# Shaping a nanobody interface against beta-phosphoglucomutase

A protein surface that mixes charged groups, histidines, exposed backbone and small nonpolar patches poses a chemical problem. A binder must cover the hydrocarbon without leaving polar groups cut off from both water and hydrogen-bond partners. Here a nanobody faces such a site, formed by helices and loops of beta-phosphoglucomutase from the Bacteroidota/Chlorobiota group. Every structure and binding effect described is computed, not measured.

Target sequence: MNIAILFDMDGVIVDSNPYHKLAFQAFLKQHNITLSDEELKTNVFGRTNKEIMSYIFSDDASPQQTEQWANEKEAIFRDLYKEDIKAVKGLHSFLQEIKERGIATAVGTSAPLANLDFVLDLLNIRQYFDVLVHSKDVTHGKPHPEVYLKAAAQLGVAPGNCIVIEDSLPGVQAGLNAGMKVIGITTTHTPEELQDTDLVIQDFDNLSLEKITGLF

Starting nanobody: QLQLVESGGGLVQPGGSLRLSCEASGFTVSDNIMGWYRQAPGKQRELVAFILPDDITNYADSVKGRFTISRDNAKNTVYLQMNSLRPEDTAIYYCATFSEGSSGRYGAEIYWGKGTPVTVSS

Computed backbone of the complex, before any changes:
Amino acid sequence: MNIAILFDMDGVIVDSNPYHKLAFQAFLKQHNITLSDEELKTNVFGRTNKEIMSYIFSDDASPQQTEQWANEKEAIFRDLYKEDIKAVKGLHSFLQEIKERGIATAVGTSAPLANLDFVLDLLNIRQYFDVLVHSKDVTHGKPHPEVYLKAAAQLGVAPGNCIVIEDSLPGVQAGLNAGMKVIGITTTHTPEELQDTDLVIQDFDNLSLEKITGLF
Amino acid sequence: QLQLVESGGGLVQPGGSLRLSCEASGFTVSDNIMGWYRQAPGKQRELVAFILPDDITNYADSVKGRFTISRDNAKNTVYLQMNSLRPEDTAIYYCATFSEGSSGRYGAEIYWGKGTPVTVSS
Repeated sequence: MNIAILFDMDGVIVDSNPYHKLAFQAFLKQHNITLSDEELKTNVFGRTNKEIMSYIFSDDASPQQTEQWANEKEAIFRDLYKEDIKAVKGLHSFLQEIKERGIATAVGTSAPLANLDFVLDLLNIRQYFDVLVHSKDVTHGKPHPEVYLKAAAQLGVAPGNCIVIEDSLPGVQAGLNAGMKVIGITTTHTPEELQDTDLVIQDFDNLSLEKITGLF
Repeated sequence: QLQLVESGGGLVQPGGSLRLSCEASGFTVSDNIMGWYRQAPGKQRELVAFILPDDITNYADSVKGRFTISRDNAKNTVYLQMNSLRPEDTAIYYCATFSEGSSGRYGAEIYWGKGTPVTVSS
């Protein structure tokens, strides 16, 4: 087992980020909170659920209360997305091809287990992943490399033989910090914004085994 | 203040063994990812081995089966046991951990020790 592919979930497996934005807006409305565009840009976009909830409600909230608010927002996301959920173009065929070639696979996500189960079950793709690492499996979030280093260790594959597929700048940096090859997918960012990656693709129809092996 | 102090390097013949030590201060090794990296002359620094807080370990293919990373939490120390050494293992070996950036940053930076040289030569 010489190569492993480590998938981010949101923006890689599913093009879900627009629905995360809608869920957050609905969550704010339910709590009668209005944020200016500047507040959103400065304090919400690109932040973890812990940071966001601390900004919105209070730094003094207990970890349990912060987790409860995050779970509310994620439940809204799952409700909004369930009838529209769709794999990124070419994902199913790609997963089948790499499974047939015996390439080790993992998911490394910042999302909670409930979201991971939601995506994998609705798309019926759970069988394609040898290891799943989610938010409760790690202490440090992206761009810290913990999620991807843990996935690699559980697969038994050296980081230098791993490829991370990511859509986000913190996620790209997590893969690079792990000493891995990184493929950027343009679901969220432009090719220019992803230029520090080893390869940029638009979707999985643009990814082949030749391109994968050529990164080494 | 974070500090990583490596020791145990030196000159050894091919097939020999060395044990590198990394004593940490300013943080707890059991709560952090700890790693050993190496840099051969004219090459980029590469990851050799790492250990997670839950004791899961991983190794570069070039050292798998020959090197073992471990830690002693009471001494706040990480070790690299290097067996069956080869000339291509010649490098400066660095202990490392990841530091998180300031609150609100999404960057992480690798914090390095000063390194300990290992030379494998007959």

Residues are numbered sequentially along each chain, not by an antibody scheme. All mutations are in the binder, whose recognition loops are CDR1, CDR2 and CDR3. Each variant is made from the best design so far and compared with it, and its mutations are kept only if it does better.

## 1. T57Y, N58M and G104Q

The combination of T57Y, N58M and G104Q is strongly disfavored by the calculation. In the starting CDR2, N58 hydrogen-bonds to the backbone of target A152 and V157 and rests against A153, whereas binder T57 and G104 only graze the target. The variant cannot be placed reliably. Methionine cannot replace the amide's hydrogen bonds, a plausible cause, although the other mutations may contribute.

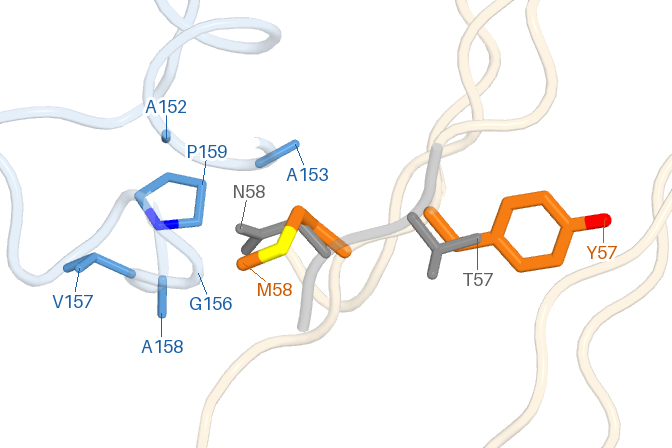
N58M and T57Y near target A152, A153 and V157, with old side chains in gray, new ones in orange and target residues in blue. Throughout, dashed lines are the polar contacts of just the one model drawn; the text follows the consensus of the predictions, so the two can differ.

## 2. N32E, I33V and I56N

With N32E, I33V and I56N, the modelled interface improves. In CDR1, E32 gains a hydrogen bond to target H140, as does the backbone of neighboring D31. The smaller V33 keeps isoleucine's contacts with target H144 and E146 but gives up L149, while CDR2 position 56 remains peripheral. Polar pairing with the histidine may explain the gain, though no mutation is tested alone. All three are carried forward.

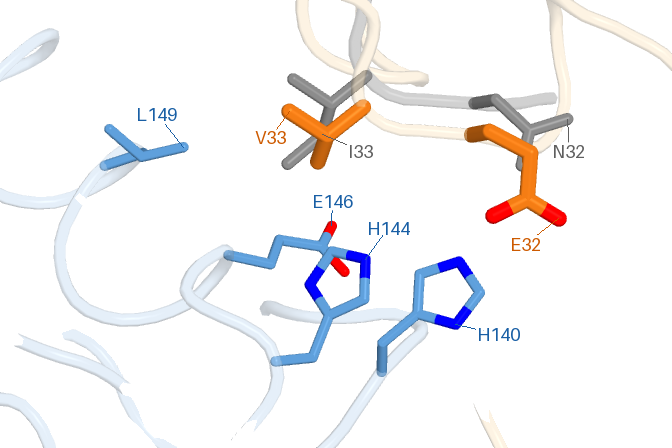
I33V and N32E beside target H140, H144, E146 and L149.

## 3. L52Y

L52Y makes the modelled interface deteriorate sharply. This CDR2 leucine lies against target L149 and K150, where it can meet another leucine and the hydrocarbon stem of a lysine. With tyrosine, no dependable binding arrangement emerges, suggesting that a large ring with a polar tip fits poorly here.

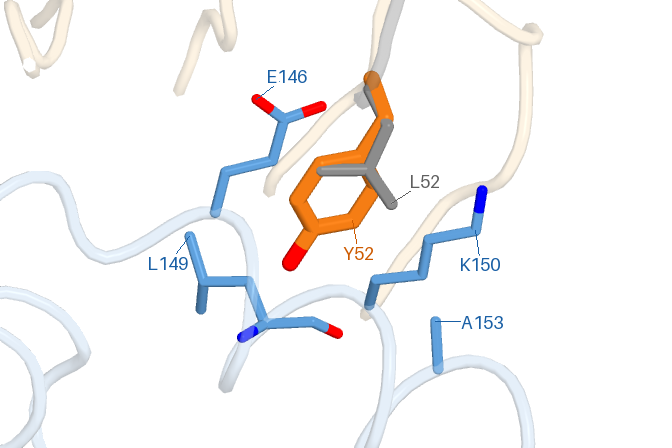
L52Y laid onto the earlier design's pose, near target L149 and K150.

## 4. V33N, N58V and A108M

The calculation strongly disfavors V33N, N58V and A108M together. Binder N33 adds a hydrogen bond to target H144, and M108 in CDR3 reaches the same histidine. However, V58 offers only nonpolar contact where asparagine bonded to the target backbone. Binder F50 also loses target A153 and P159, and binder E100 loses its bond to H140. These losses appear to outweigh the additions.

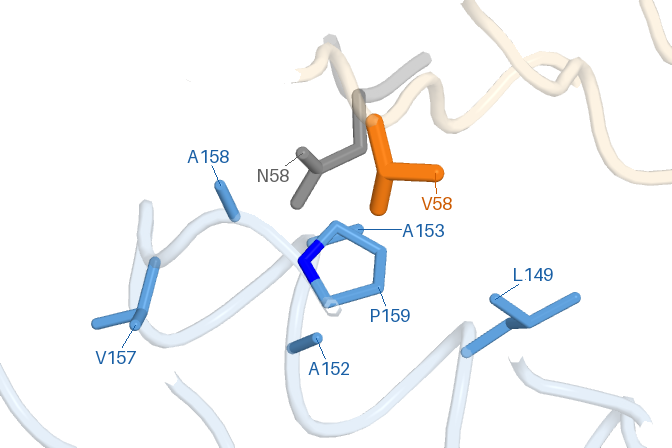
N58V beside target A152, A153, V157 and P159.

## 5. F98L, Y106R and G107Y

When CDR3 receives F98L, Y106R and G107Y, the modelled interface deteriorates. The F98 ring covers target H144, P145 and N177, whereas L98 makes only a backbone hydrogen bond to H144. The binder shifts, with R106 forming a salt bridge to target D198 and Y107 meeting target G179. The new contacts may not repay the loss of aromatic packing.

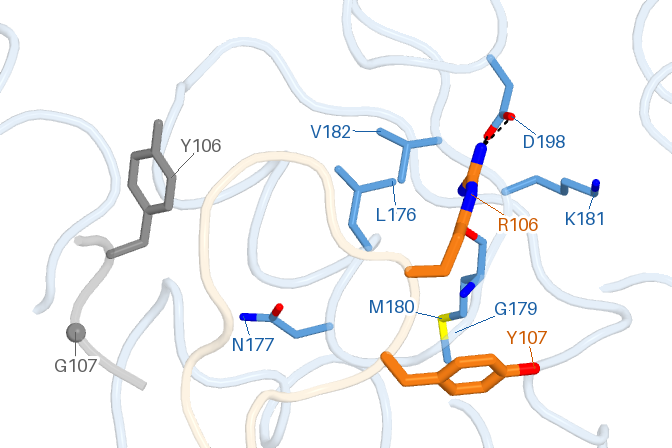
Y106R and G107Y near target L176, G179, M180 and D198, with the old binder laid onto the new pose.

## 6. E32Y, V33D and E100P

The variant with E32Y, V33D and E100P is heavily disfavored by the calculation. It has no reliable placement, so only the old contacts offer clues. Binder E32 and E100 both hydrogen-bond to target H140, and both carboxylates are removed. D33 would also bring a negative charge close to target E146, where repulsion is likely.

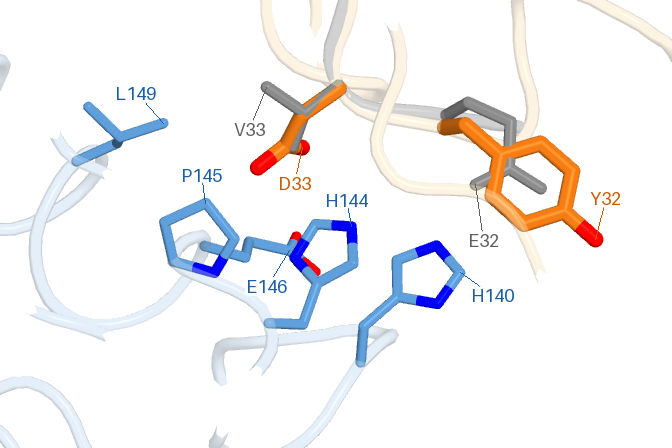
V33D and E32Y laid onto the earlier design's pose, near target H140, H144 and E146.

## 7. F98Y, Y106N and G107E

F98Y, Y106N and G107E cause a steep deterioration of the modelled interface, leaving the binder's position uncertain. Beforehand, binder F98 sits against target H144, P145 and N177, and binder Y106 against target P143, L169 and P170. An added hydroxyl could crowd position 98, or replacing glycine could strain CDR3, but these effects cannot be separated.

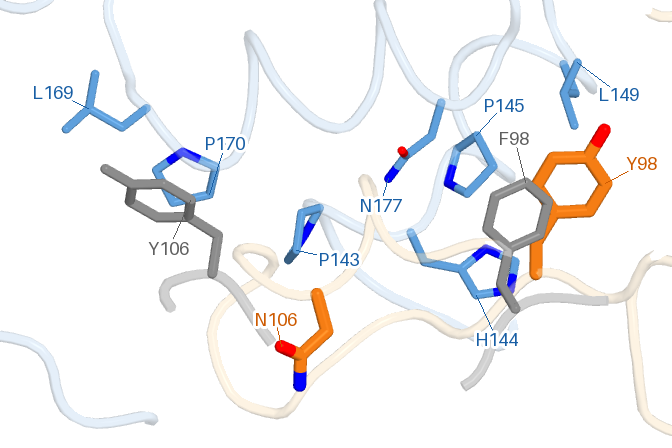
Y106N and F98Y laid onto the earlier design's pose, near target P143, P145, L169 and N177.

## 8. D31Y, V33S and T57Y

Together, D31Y, V33S and T57Y are strongly disfavored by the calculation. The binder docks differently: position 31 loses its backbone hydrogen bond to target H140, and S33 meets target P143 instead of H144 and E146. Neither tyrosine finds a lasting partner. Serine may be too small and polar to fill valine's role.

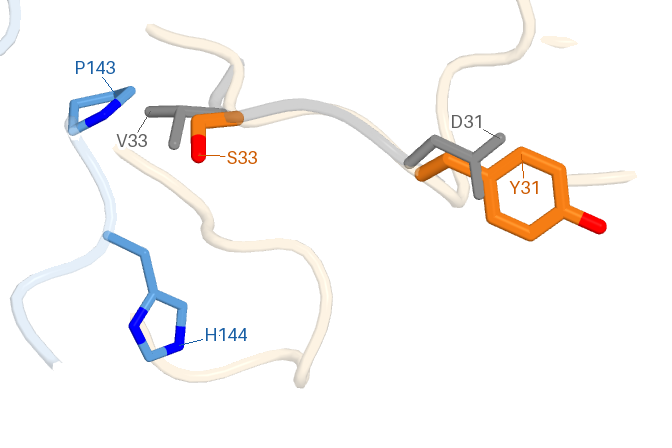
V33S and D31Y with target P143 and H144, the old binder laid onto the new pose.

## 9. D31P, E32M and F50L

After D31P, E32M and F50L, the modelled interface deteriorates. CDR1 loses its hydrogen bonding to target H140, and the binder adopts another orientation. In CDR2, F50 spans the nonpolar patch of target L149, A153 and P159, but L50 lies against target Q173 instead. Either the polar or the nonpolar loss could be responsible.

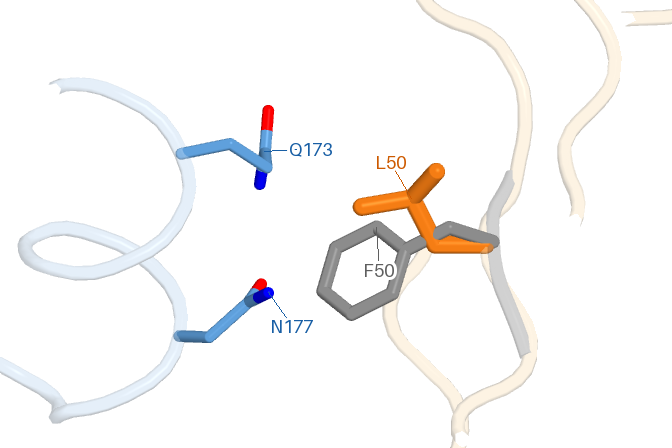
F50L near target Q173 and N177, with the old binder laid onto the new pose.

## 10. S102P

S102P leaves the modelled interface about as good as before. Neither serine nor proline at this CDR3 position makes sustained contact with the target. Binder E100 loses its hydrogen bond to target H140, which suggests that this bond is dispensable. The mutation is not kept.

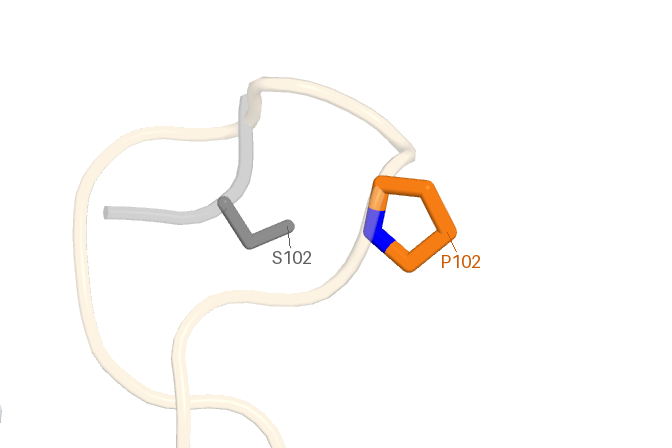
S102P with the old binder laid onto the new pose and no target residue close enough to draw.

## 11. E32Y, N58D and G107Y

The calculation strongly disfavors E32Y, N58D and G107Y, and yields no trustworthy complex. Binder E32 normally bonds to target H140, while G107 only brushes target P143. At binder position 58, aspartate keeps asparagine's shape but cannot donate a hydrogen bond to backbone carbonyls. That mismatch is one possible cause, alongside the bulk of the new tyrosines.

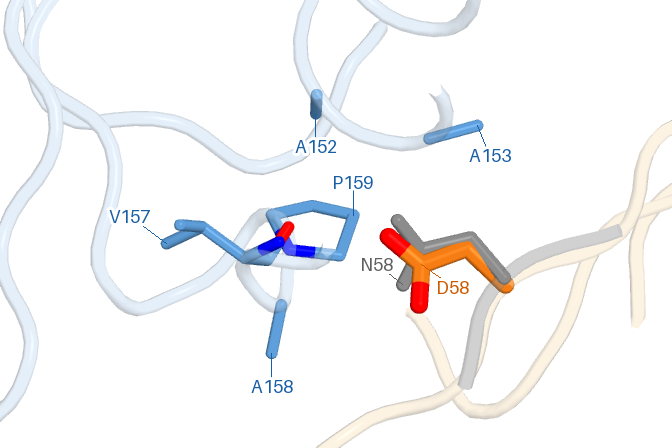
N58D beside target A152, A153 and V157.

## 12. L52H

With L52H alone, the modelled interface deteriorates severely, and the binder has no well-defined position. Histidine is smaller than tyrosine, yet it too fails to replace leucine against target L149 and K150. Polarity or ring shape may therefore matter as well as size.

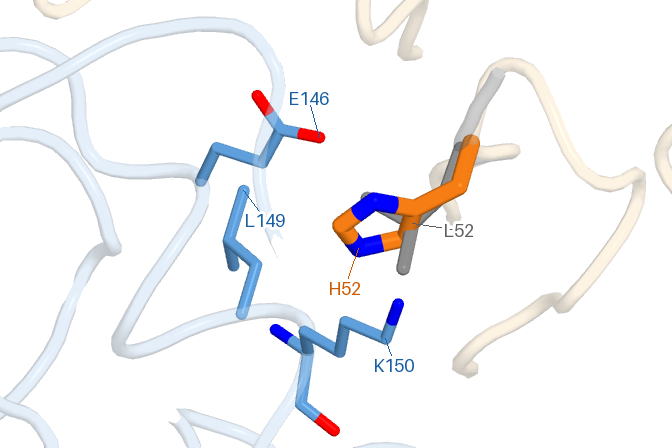
L52H laid onto the earlier design's pose, near target E146, L149 and K150.

## 13. Y106S

Y106S is favored by the calculation. Serine gives up the ring's packing against target P143, L169 and P170 and only skims the surface. Its CDR3 neighbors engage instead: R105 settles against target P143, and the G107 backbone hydrogen-bonds to target N177. Binder E100 loses its bond to target H140, and A108 loosens from target P143. The smaller side chain probably lets the loop sit more comfortably, and it is carried forward.

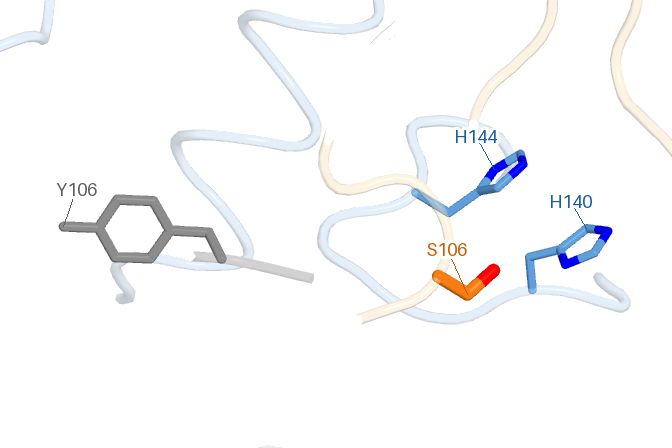
Y106S near target H140 and H144, with the old binder laid onto the new pose.

## 14. R105Y

The modelled interface deteriorates with R105Y. Although the mutation removes a positive charge near target R47, tyrosine finds no stable contact. Arginine's packing against target P143 disappears, along with the bond from binder G107 to target N177. Those interactions seem to be worth more here than relief from charge repulsion.

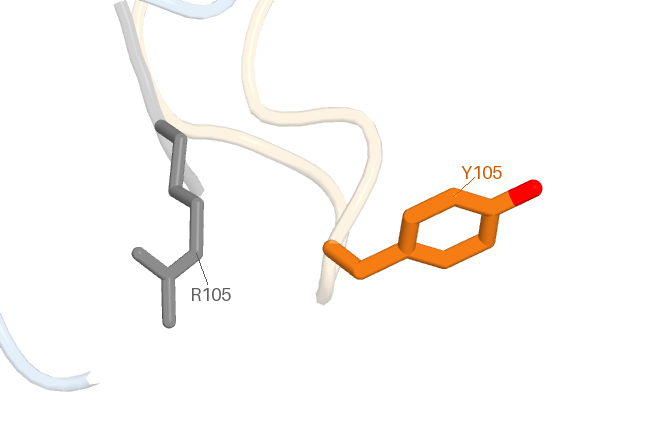
R105Y with the old binder laid onto the new pose and no target residue within drawing range.

## 15. L52Q

L52Q is strongly disfavored by the calculation, which finds no convincing bound arrangement. Glutamine is flexible and has no ring, so ring shape alone cannot explain the results at this position. Tyrosine, histidine and glutamine all introduce polar groups, suggesting that the contact with target L149 and K150 needs a compact hydrocarbon side chain.

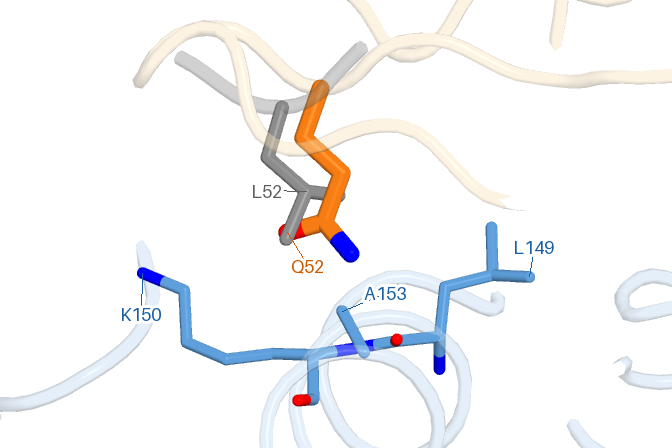
L52Q beside target L149, K150 and A153.

## 16. D55G, Y59F and A108L

D55G, Y59F and A108L improve the modelled interface and are kept. In CDR3, L108 fits against target P143 and H144, where alanine made only glancing contact with the surface. In CDR2, position 55 still has no steady partner and position 59 stays marginal, but P53 now meets target E146. Binder R105 loses its packing, and G107 its hydrogen bond. Leucine's reach is a plausible source of the gain, although glycine may also help CDR2 adjust.

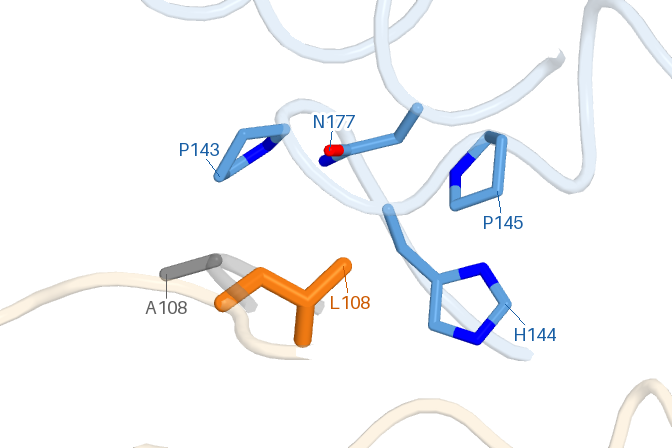
A108L beside target P143, H144, P145 and N177.

## The resulting design

Variant 16 is the best design overall and is strongly favored by the calculation over the starting nanobody. It carries N32E, I33V, D55G, I56N, Y59F, Y106S and A108L.

Final sequence: QLQLVESGGGLVQPGGSLRLSCEASGFTVSDEVMGWYRQAPGKQRELVAFILPDGNTNFADSVKGRFTISRDNAKNTVYLQMNSLRPEDTAIYYCATFSEGSSGRSGLEIYWGKGTPVTVSS

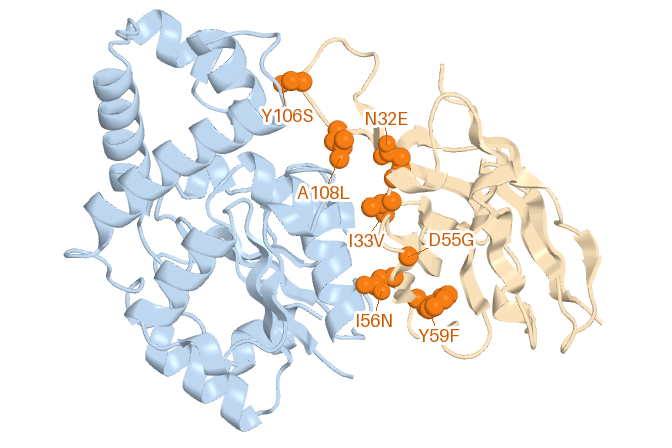
The whole final complex, with the target in pale blue, the binder in pale orange and side chains that differ from the start as orange spheres.

## What this target wants from a binder

The predictions favor nonpolar contact in two areas. In CDR2, aromatic F50 and aliphatic L52 cover target L149, K150, A153 and P159. Binder V33, F98 and L108 cover the target stretch from P143 to E146. The case for leucine at 52 is the clearest, because the other positions change only in combinations.

Around these areas, the favored designs supply matched polar groups. Binder E32 and the D31 backbone bond to target H140, the N58 amide bonds to the backbone of target V157, and D54 forms a salt bridge with target K150. The framework also takes part, with L47, D61 and K64 meeting target P159, N161 and G156, respectively.

In CDR3, the calculation prefers serine at 106 and arginine at 105 to tyrosine at either position. It argues against polar replacements at 52 and, less directly, against polar residues at 33 or loss of the amide at 58. New contacts at the edge are not expected to strengthen binding if they come at the cost of the central packing and backbone hydrogen bonding.